Substitutions in a minibinder against a crayfish HMG box protein

The target is an HMG box domain-containing protein from the crayfish Cherax quadricarinatus, or possibly one domain of it. Its site spans several helices and loops, mixing hydrophobic side chains with many lysines and arginines.

Target sequence: MMNPKDLNKMKKLEKKLKNKKQQKYIRRRKNIEGEKLGKPKLPNSPFMMFLELLKIPELSRKEFSLEAGRRWQSLPEDEKKVFLEKARKERDQYERELTEWEAKMAKEGRYDLLRSKQKIMYKLFLPRHQDQQT

The starting minibinder, 83 residues long: DDAFADRLFDDFMESLREDGDDDLSPDDADDFRQFFRDFIRAEMDADPDFDEDDEDFYDDLEVYFDQLKRIFIRLLRADDDDQ

This is the structural model for those sequences.
Amino acid sequence: MMNPKDLNKMKKLEKKLKNKKQQKYIRRRKNIEGEKLGKPKLPNSPFMMFLELLKIPELSRKEFSLEAGRRWQSLPEDEKKVFLEKARKERDQYERELTEWEAKMAKEGRYDLLRSKQKIMYKLFLPRHQDQQT
Amino acid sequence: DDAFADRLFDDFMESLREDGDDDLSPDDADDFRQFFRDFIRAEMDADPDFDEDDEDFYDDLEVYFDQLKRIFIRLLRADDDDQ
Repeated sequence: MMNPKDLNKMKKLEKKLKNKKQQKYIRRRKNIEGEKLGKPKLPNSPFMMFLELLKIPELSRKEFSLEAGRRWQSLPEDEKKVFLEKARKERDQYERELTEWEAKMAKEGRYDLLRSKQKIMYKLFLPRHQDQQT
Repeated sequence: DDAFADRLFDDFMESLREDGDDDLSPDDADDFRQFFRDFIRAEMDADPDFDEDDEDFYDDLEVYFDQLKRIFIRLLRADDDDQ
């Protein structure tokens, strides 16, 4: 006979596995729908900015992809700092634009499209009436 | 090390295969894995508060993965002398 604690543990594990699969599906749909609704695009990373400037025309695709990583790792900190600072500025602008877009989505009732941290913020503005639903 | 990048790569490649979007040969996929590893190392260099468990960060990384694949495929076409 399964005791109540073992049954409850099994139910929690099943819910965890279902949530993992569902979260992957939800993330995929959020990205697709967000693009359709004008969600700001992620900024270039420092590595991507470096790749745009890196020119090694004599290398094949395999040679270039491997060499790009090696060259990034060997960059002097002064030169890395240029890419890191530029990327940070673009990230800051993206964060402002994304926060504005998320406010628009929340106004339209689309809380499902918000980052987790923003959902918490909008939860704080909801009316406290859960007692009527217990 | 590359354990985090490899977990993400496997997750995201599985998602692409489920959608029918995996058009890379096994050899090209190996090269793309290294490209993604290098990207992740650069992200860790850029973010001292790097958190492997952040859900919002995971979502961003999936978008970057798709972008990196497009960059990688563009590099493949450059080798075809079709500039």

All structures and binding outcomes here are computational estimates, and none has been measured. Each trial modifies the running best, initially the starting design, and is compared with it.

Trial 1, D79E, is predicted to be neutral. In a binder loop, Asp79 only grazes target Arg61, whereas the longer glutamate lies against Ser60 and Arg61 and hydrogen-bonds to the Arg61 backbone. Binder Asp45 loses its salt bridge to target Lys80, which may offset the gain.

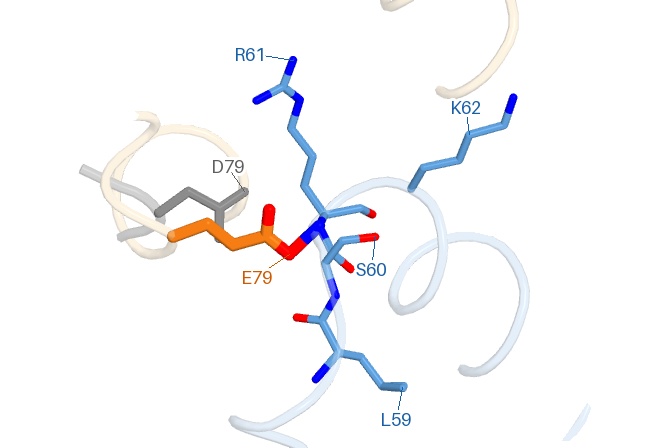
D79E near target Leu59, Ser60, Arg61 and Lys62, with the old side chain gray, the new one orange and target residues blue. Here and below, any dashes link polar atoms that lie close in one sampled model; only those that persist from model to model count as bonds in the text.

Trial 2 combines D31R, E55N and Y58R and ranks about the same. On binder helix 2, Arg31 keeps the contact with target Lys62 and adds Leu66, but brings two positive charges together. On helix 3, positions 55 and 58 release target Ser116 and Arg27, respectively, with no evident net cost.

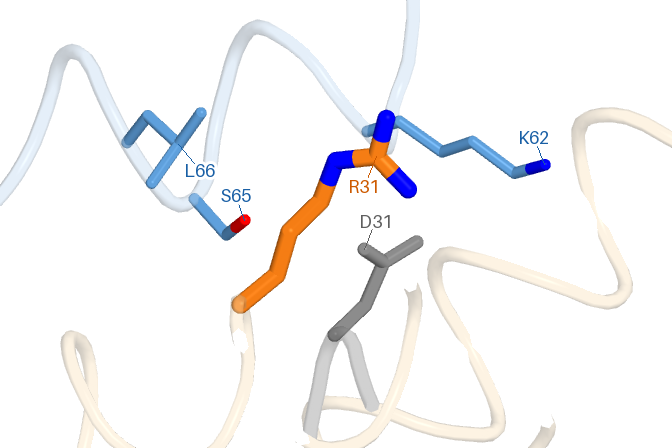
D31R beside target Lys62, Ser65 and Leu66.

In trial 3, D31Y leaves the ranking essentially unchanged. The aspartate rests on target Lys62, and the tyrosine covers Arg61 as well, without predicted benefit.

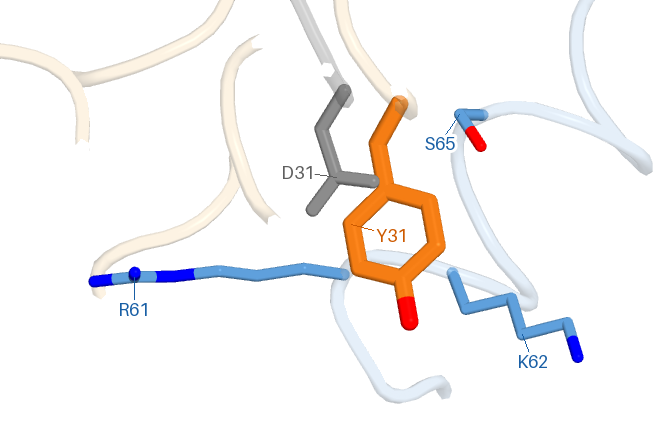
D31Y with target Arg61, Lys62 and Ser65.

Trial 4, E62Y, is also neutral in the calculation. Glu62 on binder helix 3 hardly reaches target Arg27 and Asn31, while the tyrosine settles against Arg27.

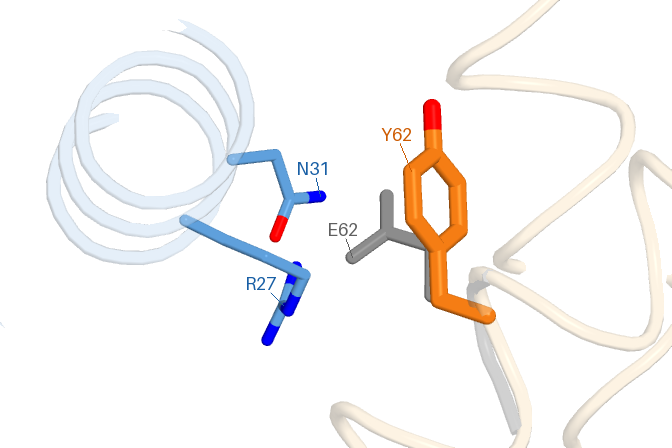
E62Y near target Arg27 and Asn31.

Trial 5 introduces E14R, A42R and E43D and ranks far worse. Ala42 on binder helix 2 sits against target Phe47 and Trp72; arginine keeps only Trp72, and the binder shifts on the target. Binder positions 14 and 43 make little or no contact before or after. A long, charged residue probably fits this aromatic patch poorly, although A42R is not tested alone.

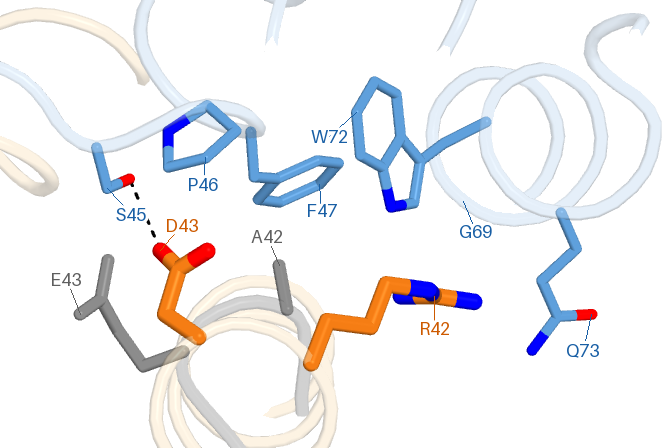
A42R and E43D with target Ser45, Pro46, Phe47 and Trp72.

Trial 6, F35L, is predicted to improve binding. On binder helix 2, leucine retains the phenylalanine's contacts with target Phe47 and Leu51, though in this model not Ser65. Binder Asp31 gains a backbone hydrogen bond with target Ser65, and binder Phe39 reaches target Met48, while two polar contacts elsewhere are lost. The smaller hydrophobic side chain may let the helix seat better. This becomes the running best.

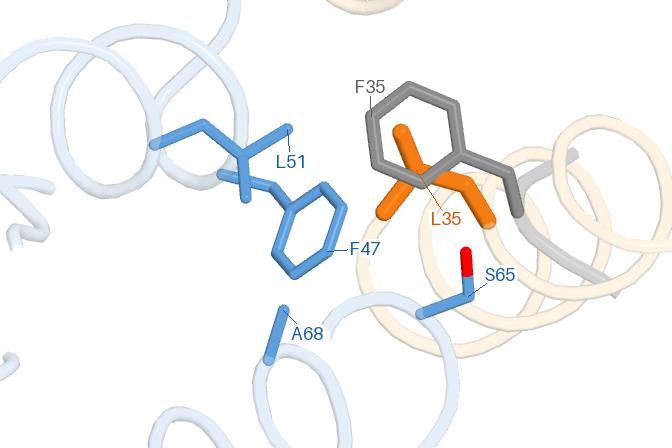
F35L among target Phe47, Leu51, Ser65 and Ala68.

Trial 7 makes E55N alone and ranks about level with the running best. Binder Glu55 hydrogen-bonds to target Ser116, which the shorter asparagine only brushes. As in trial 2, that bond appears dispensable.

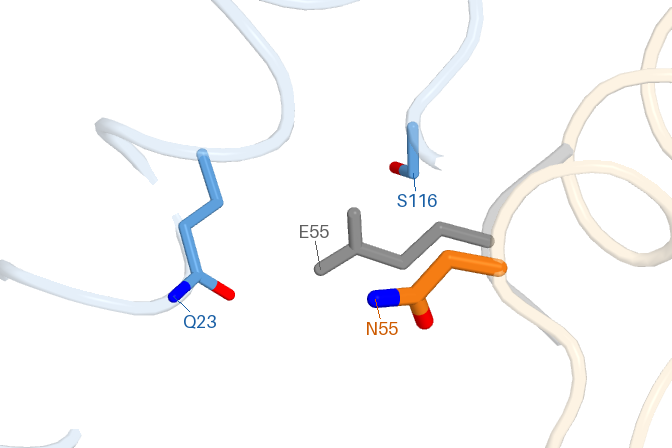
E55N with target Gln23 and Ser116.

In trial 8, Q34N, D38L and Y64T together are disfavored by the calculation. Tyr64 on binder helix 3 spans target Leu42, Ser45 and Met48 and hydrogen-bonds to Arg91; threonine keeps only Met48. Binder Asn34 largely withdraws from target Ser65 and Leu66, while Leu38 preserves the aspartate's contacts with target Phe47 and Gly69. Losing the tyrosine is a plausible cause, but its share is not isolated.

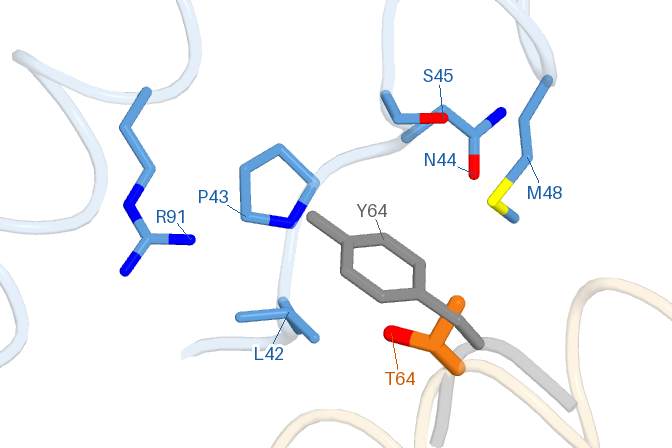
Y64T with target Leu42, Ser45, Met48 and Arg91.

Trial 9, with Q67R, L75V and L76V on binder helix 3, is predicted to be beneficial. Like the glutamine, Arg67 hydrogen-bonds to the backbone of target Leu42 and touches Met48, but it also lies along Leu42 and hydrogen-bonds to Asn44. Its long stem and polar tip seem suited to this loop. Binder Val75 keeps target Phe64 and adds Arg61, from which position 76 retreats. The credit cannot be divided, and all three join F35L in the running best.

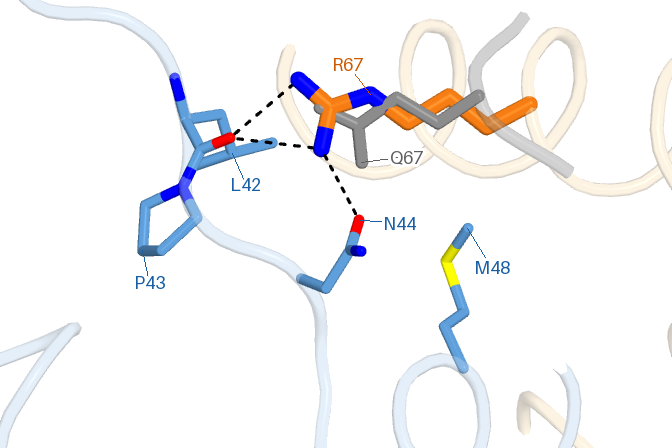
Q67R beside target Leu42, Pro43, Asn44 and Met48.

Trial 10 repeats D31Y on this new background, with a neutral prediction. The ring again covers target Arg61 and Lys62, but the backbone hydrogen bond with Ser65 disappears, perhaps an even trade.

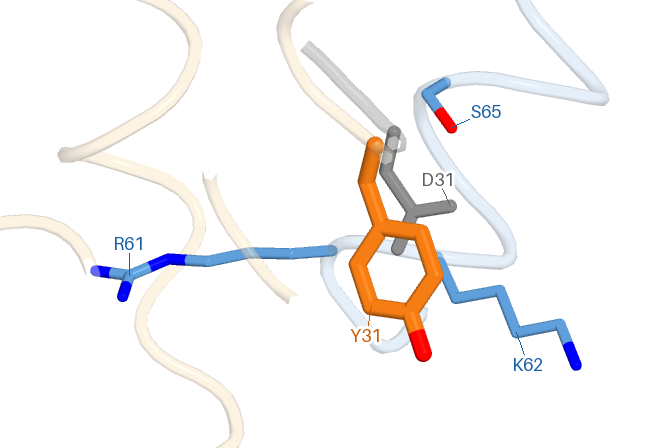
D31Y near target Arg61, Lys62 and Ser65.

Trial 11 groups D31Y, A46D and D79E, and the ranking hardly moves. Binder Tyr31 behaves as before, and position 46 still only skims target Leu84. Binder Glu79 gains a salt bridge and a backbone hydrogen bond with target Arg61, where aspartate had no stable contact. These additions bring no net predicted gain.

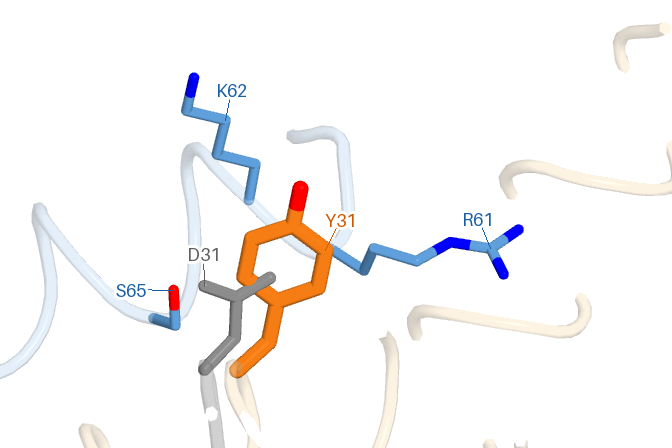
D31Y alongside target Arg61, Lys62 and Ser65.

Trial 12, D45E, is neither favored nor disfavored. Asp45 on binder helix 2 has no lasting partner, while glutamate reaches target Lys80. Such a salt bridge may do little more than repay the cost of shedding water.

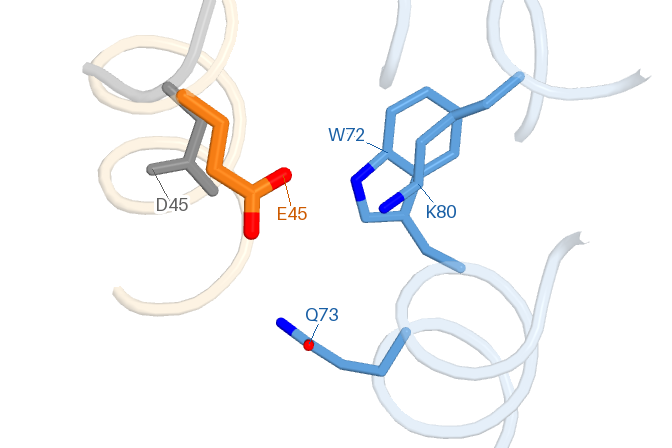
D45E with target Trp72, Gln73 and Lys80.

Trial 13 returns to D79E alone and is predicted to be neutral. The aspartate has no stable contact, and this time glutamate merely grazes target Leu59, suggesting that this binder loop is loosely placed.

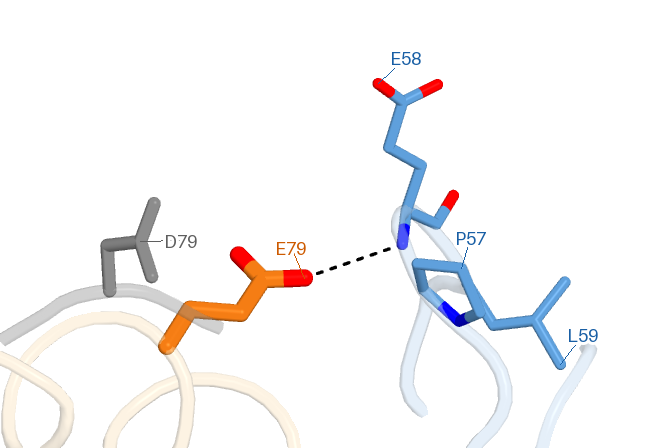
D79E near target Pro57, Glu58 and Leu59.

In trial 14, A46M, D56Y and R67M together are predicted to impair binding. Asp56 on binder helix 3 hydrogen-bonds to the backbone of target Ser116 and Lys117; tyrosine loses both bonds and the contact with Arg115. Binder Met67 still lies on target Leu42 and Met48 but forfeits the arginine's hydrogen bonds. Binder Met46 gains packing against target Pro46 and Leu84. The lost hydrogen bonds probably outweigh the added packing, though which loss matters more is unresolved.

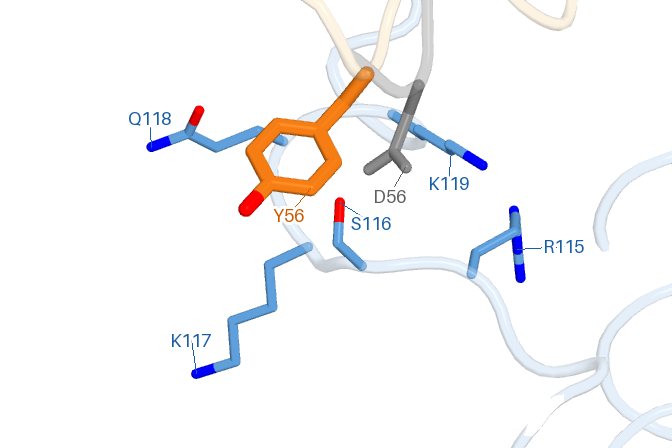
D56Y with target Arg115, Ser116 and Lys117.

Trial 15, D19E, ranks about the same. Asp19 on binder helix 1 pairs with target Lys24 and Arg28, and glutamate keeps only Arg28, so the exact pairing seems to matter little.

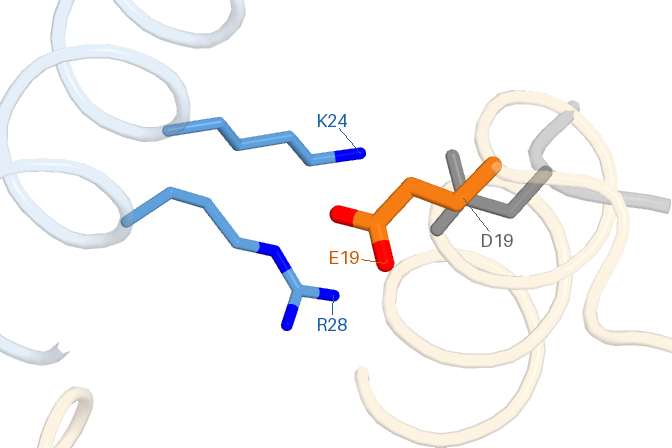
D19E beside target Lys24 and Arg28.

Trial 16 brings S15D, D60E and D79E, a combination computed to be neutral. Binder position 15 exchanges hydrogen bonds with target Lys24 for a salt bridge. Binder Glu60 keeps its contacts with target Leu42 and Arg91 but approaches the like-charged Glu95, and binder Glu79 pairs with target Arg61. Attraction and repulsion may cancel.

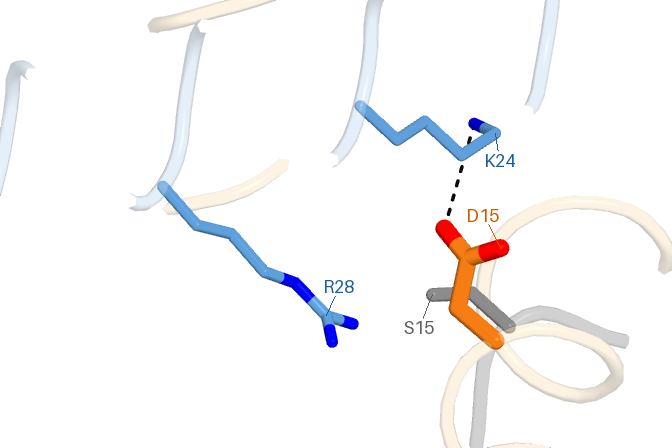
S15D near target Lys24 and Arg28.

Trial 17, with E14A, D31L and L35R, is predicted to be strongly deleterious. Binder Arg35 keeps the leucine's current partners, target Phe47, Leu51 and Ser65, and even hydrogen-bonds to the Ser65 backbone. Binder Leu31 loses the backbone bond to that serine, and position 14 has little contact to lose. On helix 3, binder Ile71 and Phe72 release target Phe64 and Arg61. A charge against the hydrophobic patch is the likely problem, although the other substitutions may contribute.

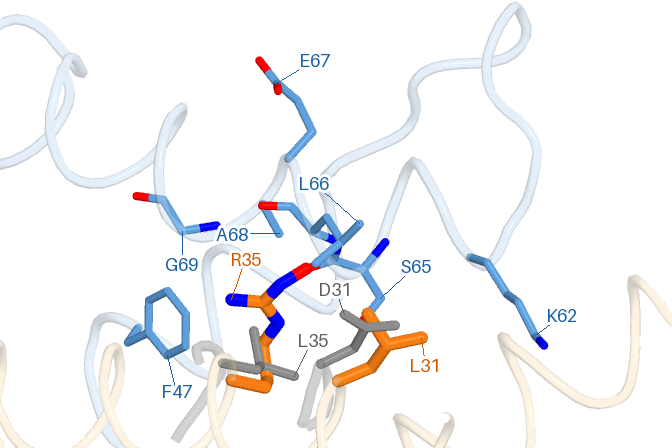
L35R and D31L with target Phe47, Lys62, Ser65 and Leu66.

The best design overall comes from trial 9 and carries F35L, Q67R, L75V and L76V. It ranks far better than the start, and its interface is predicted with confidence.

Final sequence: DDAFADRLFDDFMESLREDGDDDLSPDDADDFRQLFRDFIRAEMDADPDFDEDDEDFYDDLEVYFDRLKRIFIRVVRADDDDQ

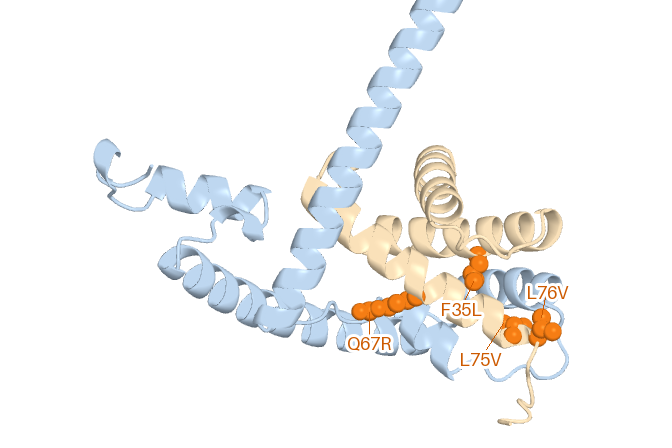
The whole final complex, with the target pale blue, the binder pale orange and side chains that differ from the start as orange spheres.

The predictions favor a binder that covers target Phe47, Met48, Leu51 and Trp72 with well-fitting nonpolar side chains: leucine at 35, phenylalanine at 39 and alanine at 42. Along the target loop from Leu42 to Ser45, they favor residues that both pack and hydrogen-bond, here binder Tyr64 and Arg67. Binder Asp56 holds the target backbone at Ser116 and Lys117, and binder Val75 sits against target Arg61 and Phe64. Of these preferences only Leu35 is isolated by a single substitution; the rest are inferred from grouped changes or modelled contacts.

Around this core, acidic binder residues meet target lysines and arginines, but extra salt bridges or aromatic contacts there bring no predicted gain. The calculations argue against arginine at binder positions 35 and 42, a small residue at 64, and trading the hydrogen bonds at 56 and 67 for hydrophobic bulk.